Side-chain preferences of a minibinder against a PIN domain protein

An arginine, long and positively charged, stood out beside a patch of leucines and methionine on the target, a PIN domain-containing protein from Streptomycetaceae. Variants of a 69-residue minibinder were compared at this largely helical site. Every structure and binding outcome described here was computed, and none came from an experiment.

Target sequence: MRVFIETYKAIRARHRAARQAGLRSYTVVLDWTAKVLVDHDYEPEVVTVRASSPLAAEMNALLDVARAHAKATGQFGGLEGRALLLAATSHLKVLATFDGAHSPVHSDHF

Starting binder sequence: SNNAALLAKAMFLISEGPEENAEEIYELFKEMPESVYDQIEDFINLAKAEGDEDAEDFEELFEEFKKQQ

The predicted pose of the binder on its target:
């Protein structure tokens, strides 16, 4: 039991250190494609994520919003899993990525 | 910029079959500027540290792609 506890703690500590050393806060602004906006009144999404780079932040934000979109709309009937997620990502685009954690202070700015 | 969507698609194709999809995956890597290659490497290394089962295949394909440039 003691050896197991020490090994587990060492593994967790190594994972936390790697994540903390490689992760920074980013703020990603996502917009919807014109195709989707014809049928829906969507506003741009502002997402704060922790990631190792701007590209990773953009991808994580894109996938998180796409996943929520797929669940909420029902437009992707017949698609499941990764095919569903990939189809949903085609409805979004990255407009901008900012270093740090930021929130909109006024909704009319978007 | 479409790099986030290109990376997501590459990940999906790798998860489906890295050998079967290698040509399409390489075309996605070609669409990305060299300026993001360090970020792709960091992404792969973090995925390996987190135990993502596709991370080794991702690394192999990206390293082979870079050799062909």
């Amino acid at each position: 039991m003691r050896v197991f506890i020490e090994t587990y703690k060492a593994i967790r500590a190594r994972h936390r250190a790697a994540r903390q050393a490689g992760l920074r806060s980013y703020t990603v602004v996502l917009d919807w494609t014109a195709k989707v906006l014809v049928d829906h009144d969507y506003e741009p999404e502002v997402v704060t994520v922790r990631a190792s780079s701007p590209l990773a932040a953009e991808m994580n934000a894109l996938l998180d919003v796409a996943r929520a979109h797929a669940k909420a709309t029902g437009q992707f009937g017949g698609l499941e899993g990764r095919a569903l997620l990939l189809a949903a990502t085609s409805h979004l685009k990255v407009l901008a990525t900012f270093d740090g954690a930021h929130s909109p202070v006024h909704s009319d700015h978007f | 910029s479409n790099n986030a969507a290109l990376l997501a698609k590459a990940m999906f194709l790798i998860s489906e079959g890295p050998e079967e999809n290698a040509e399409e995956i390489y075309e996605l890597f070609k669409e990305m500027p060299e300026s993001v290659y360090d970020q792709i490497e960091d992404f792969i290394n973090l995925a390996k540290a987190e135990g993502d089962e596709d991370a080794e295949d991702f690394e192999e394909l990206f390293e082979e792609f870079k050799k062909q440039q």

In the starting model, binder helix 1 lay against target L55, E58, M59 and L86 and hydrogen-bonded to that arginine, R82. Binder helix 3 met target S53, L55, M59 and R19. Each candidate made one swap in the running best, and the swap was retained only if predicted binding improved.

According to the prediction, the F12→K variant bound worse than the starting design. In helix 1, the phenylalanine had rested against target L86, whereas the lysine variant could not be placed reliably. A charge probably suited this nonpolar contact poorly.

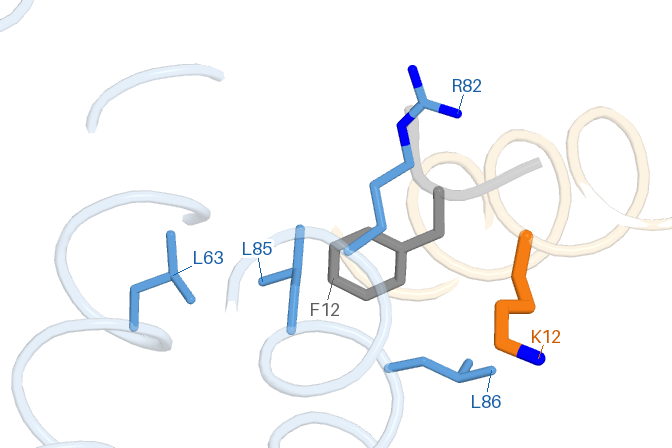
F12→K, with the old side chain in gray, the new one in orange, and target L63, R82, L85 and L86 in blue. Here and below, any dashes link polar atoms that lie close in one sampled model; the description keeps to bonds found in a majority of the models.

The computed verdict on E50→W was much poorer binding. This helix 3 glutamate had formed a salt bridge with target R19, which tryptophan could not reproduce, and no dependable complex emerged.

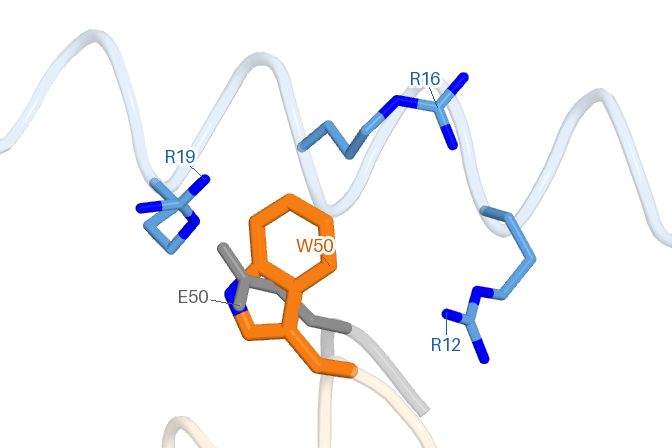
E50→W beside target R12, R16 and R19.

If tested, L46→E would be expected to come out far ahead of the running best. The helix 3 leucine had only grazed target R19 and S52, but glutamate lay against R19, formed a salt bridge with it and hydrogen-bonded to S52. Binder F43 also gained contacts with target L55 and A56. A carboxylate apparently matched its polar neighbours better than a hydrocarbon did, and the swap was carried forward.

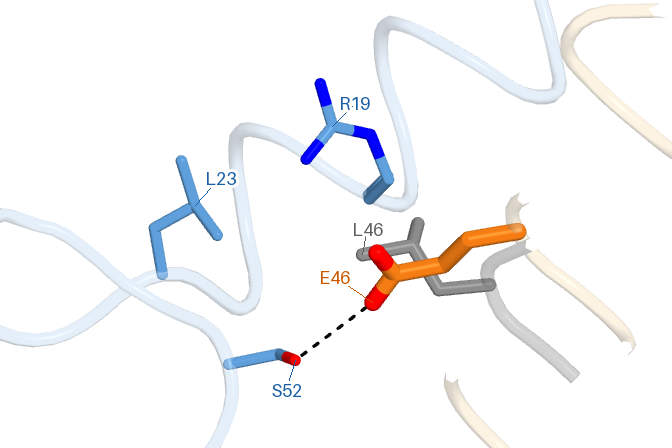
L46→E with target R19, L23 and S52.

The model estimated that A8→R greatly diminished binding. The helix 1 alanine had sat against target L85, and with arginine the binder's position became uncertain. A space suited to a methyl group probably could not hold a long, charged chain.

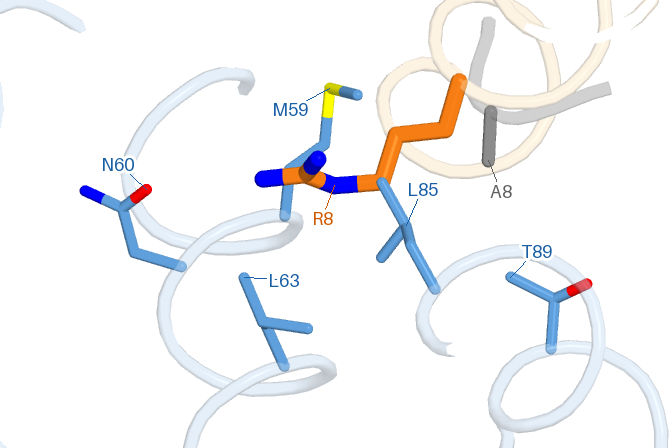
A8→R laid onto the earlier design's pose, with target M59, N60, L63, L85 and T89.

The F12→D variant was predicted to bind far worse than the running best. Phenylalanine had covered target A83 and L86, while aspartate reached only L86. Binder K9, Q39 and F43 also lost interactions, suggesting that a short acid on this nonpolar surface unsettled the wider interface.

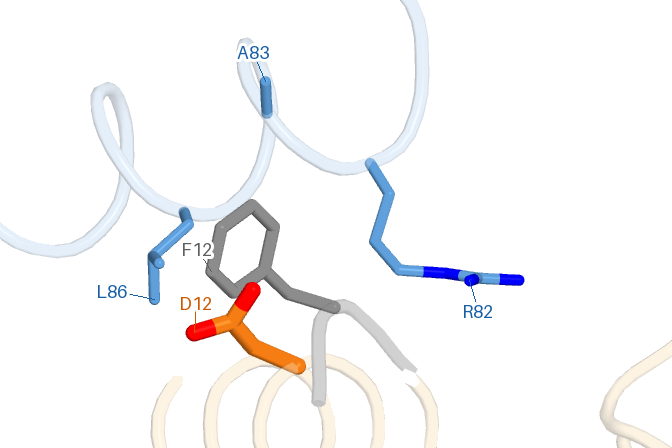
F12→D with target R82, A83 and L86.

For V36→F, the modelled result was much poorer binding. The helix 3 valine had only brushed target L55, and phenylalanine left no trustworthy arrangement. So light a contact explained little, although the ring may have lacked room.

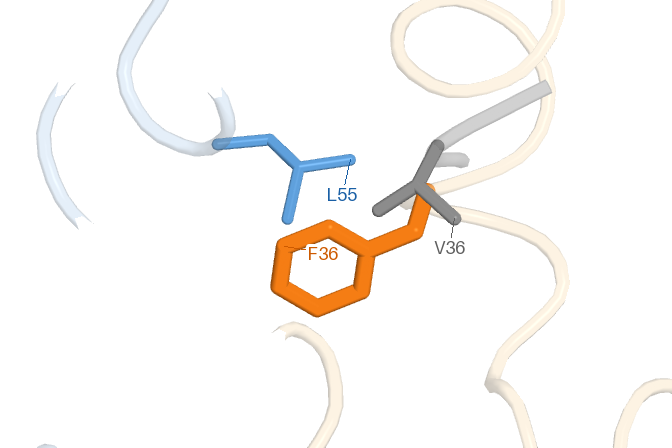
V36→F beside target L55.

In a test, F12→S would be expected to fall far behind the running best. The ring that had lain on target A83 and L86 was gone, and the binder found no convincing placement. Serine was presumably too small and polar to substitute.

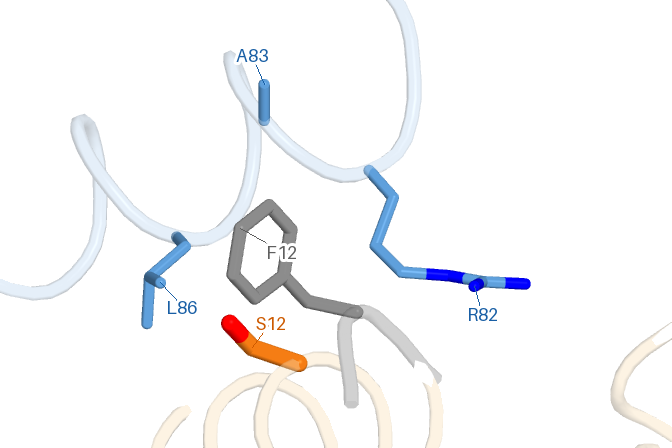
F12→S with target R82, A83 and L86.

By the model's estimate, N3→D sharply reduced binding. The asparagine, near the binder's amino terminus, had made marginal contact with target L55, and the aspartate variant gave no reliable complex. The contacts did not account for so large a loss.

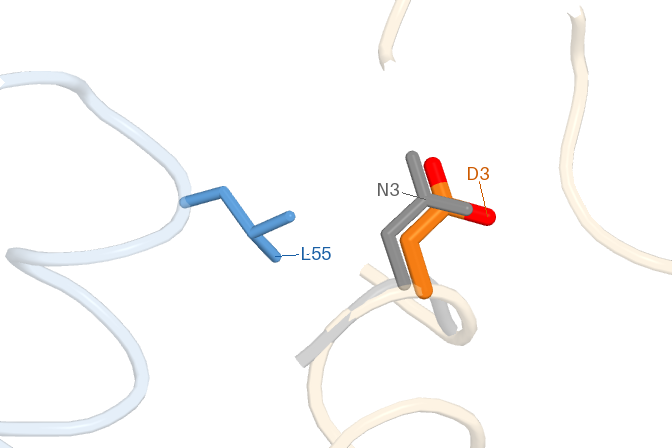
N3→D near target L55.

The prediction had the Q39→F variant binding worse than the running best. From helix 3, glutamine had lain against target S53 and L55, hydrogen-bonding to the former and to the backbone of the latter. Phenylalanine met target P54 instead, while binder F43 lost target L55 and binder E50 gained packing against target R19. The ring's new contact seemingly failed to repay the lost hydrogen bonds.

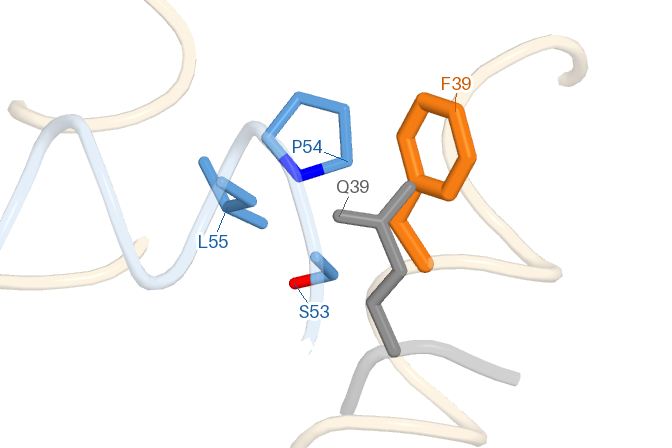
Q39→F with target S53, P54 and L55.

The predicted outcome of A47→L was improved binding. This helix 3 alanine had no persistent target contact, and leucine only just reached target R82. Meanwhile, binder Q39 lost its hydrogen bond to target S53, binder F43 its contact with target L55, and binder E46 its salt bridge to target R19. These changes left the gain unexplained, but L47 joined E46 in the running best.

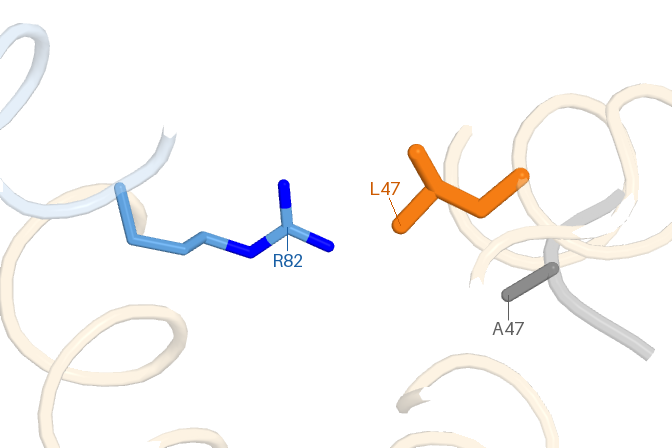
A47→L near target R82.

Were Q39→V tested, it would be expected to trail the running best by a wide margin. Glutamine had spanned target S53, P54 and L55 and bonded to the L55 backbone, whereas the valine variant could not be positioned with confidence. Valine's shorter side chain cannot form that bond, a plausible cause of the loss.

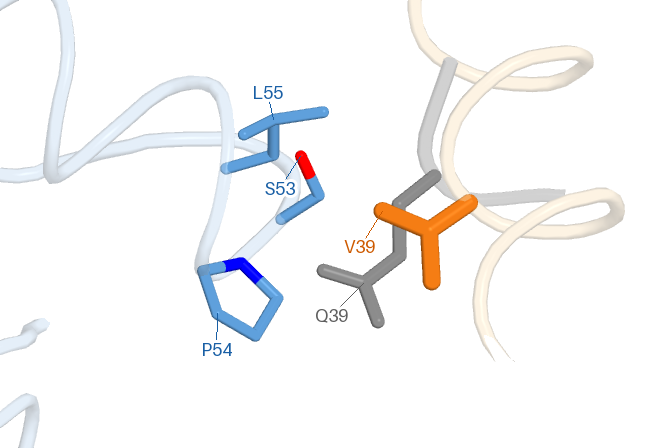
Q39→V with target S53, P54 and L55.

The model indicated that K9→L greatly weakened binding. Both residues rested on target L86 from helix 1, so the contacts offered no explanation. A hydrophobic neighbour was evidently not reason enough to make this position more hydrophobic.

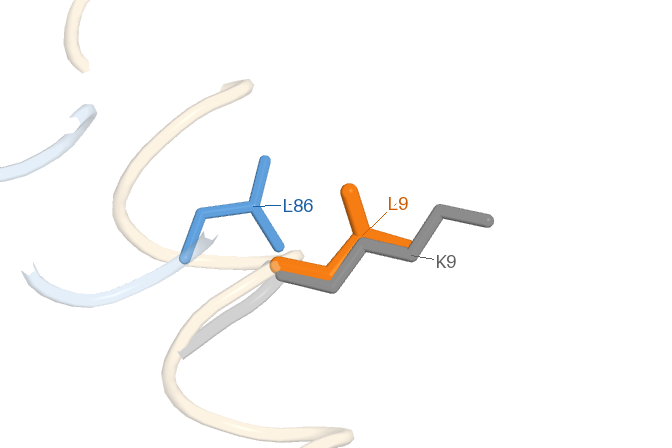
K9→L beside target L86.

According to the prediction, the A4→W variant bound far worse than the running best. The helix 1 alanine had lightly touched target L55, E58, M59, L62, T89 and V94, and tryptophan yielded no credible complex. So closely surrounded a position probably had little space for an indole ring.

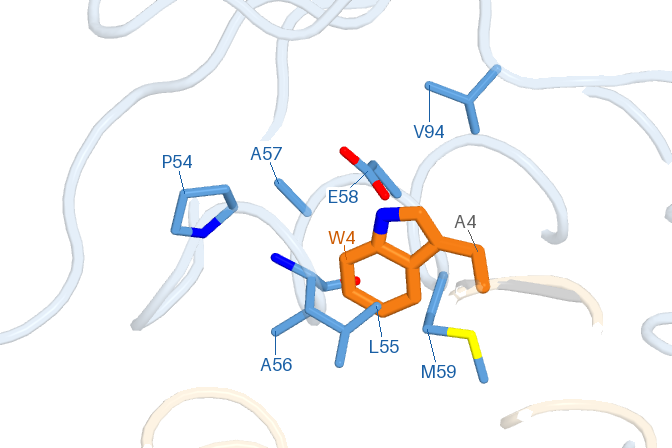
A4→W laid onto the earlier design's pose, with target P54 through M59 and V94.

The computed verdict on K9→E was much poorer binding. Lysine had leaned on target L86, which glutamate scarcely reached. Binder A5, A8 and M11 lost their respective contacts with target T89, L85 and M59, while binder A4, M11 and V36 gained target M59, L63 and L55. Helix 1 appeared to have shifted. Since leucine had also fared badly, lysine's length, its positive charge or both may have mattered.

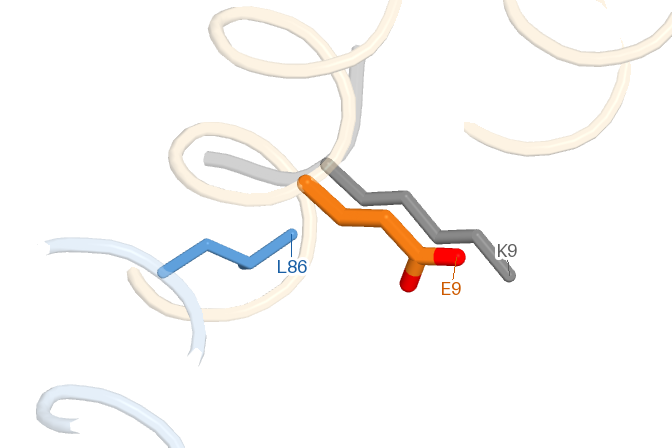
K9→E beside target L86.

If tested, Q39→R would be expected to finish far behind the running best. Glutamine's fit against target S53, P54 and L55 gave way to an uncertain placement. Arginine can also donate hydrogen bonds, so this result, with those for phenylalanine and valine, suggested a need for a neutral donor sized to meet the target's L55 backbone.

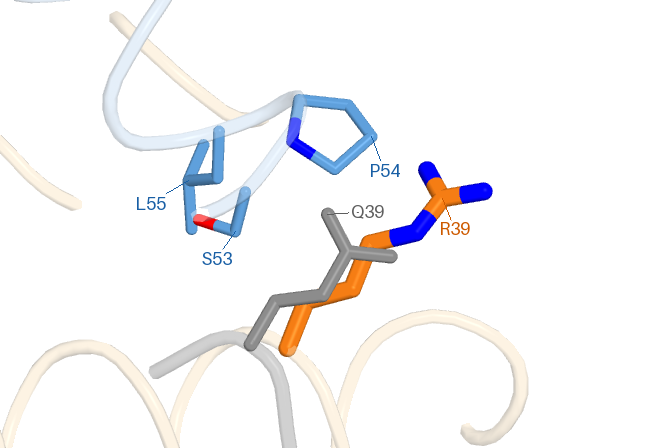
Q39→R with target S53, P54 and L55.

The model estimated that F12→A diminished binding. Phenylalanine had pressed against target R82, A83 and L86, but alanine merely skimmed R82 and L86, and binder M11 lost target M59. All four replacements at this position were thus consistent with a preference for a large nonpolar side chain.

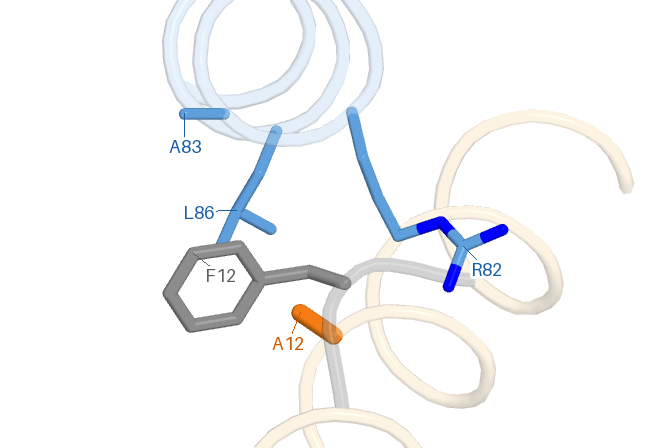
F12→A with target R82, A83 and L86.

The E46→D variant was predicted to bind better than the running best. Glutamate had lain against target S52 and hydrogen-bonded to both its side chain and its backbone, whereas aspartate kept only the side-chain bond. The contacts alone did not explain the gain, though a shorter acid may give up less flexibility on binding. The swap was retained.

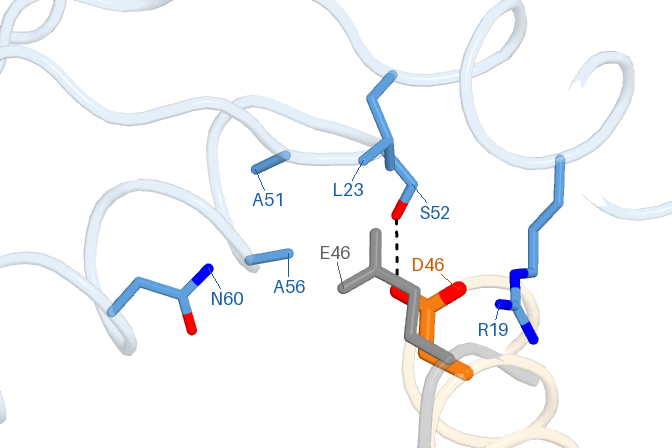
E46→D with target R19, L23, A51, S52, A56 and N60.

That candidate was the best overall. It differed from the start by L46→D and A47→L, was predicted to bind far better, and had a confidently modelled interface.

Final binder sequence: SNNAALLAKAMFLISEGPEENAEEIYELFKEMPESVYDQIEDFINDLKAEGDEDAEDFEELFEEFKKQQ

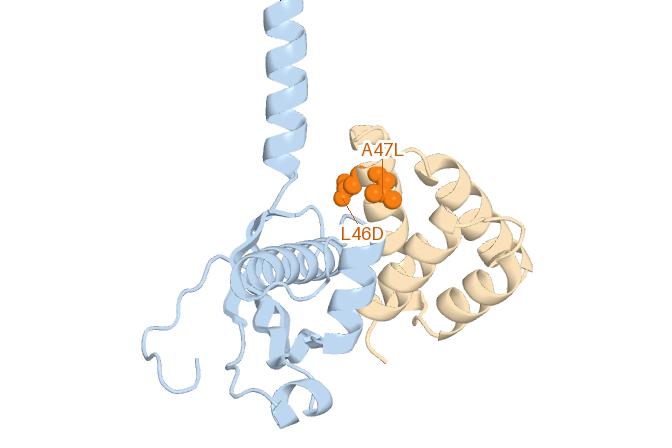
The whole final complex, with the target in pale blue, the binder in pale orange and the side chains changed by L46→D and A47→L as orange spheres.

The predictions favored a binder that covered the target's hydrophobic helices and supplied polar partners around them. On helix 1, they favored a large nonpolar F12 over target A83 and L86, lysine at position 9 against target L86, and small residues at positions 4 and 8. Binder A5, L7, M11 and F43 completed the packing, and binder D52 and D54 formed salt bridges with target R82, although none of these was varied.

On helix 3, the predictions favored glutamine at position 39 for the target's L55 backbone, an acid at 46, preferably aspartate, for target S52, and leucine over alanine at 47. They disfavored bulky replacements at binder positions 4, 8 and 36, small or charged residues at 12, leucine or glutamate at 9, aspartate at 3, tryptophan at 50, and every alternative tried for the glutamine at 39.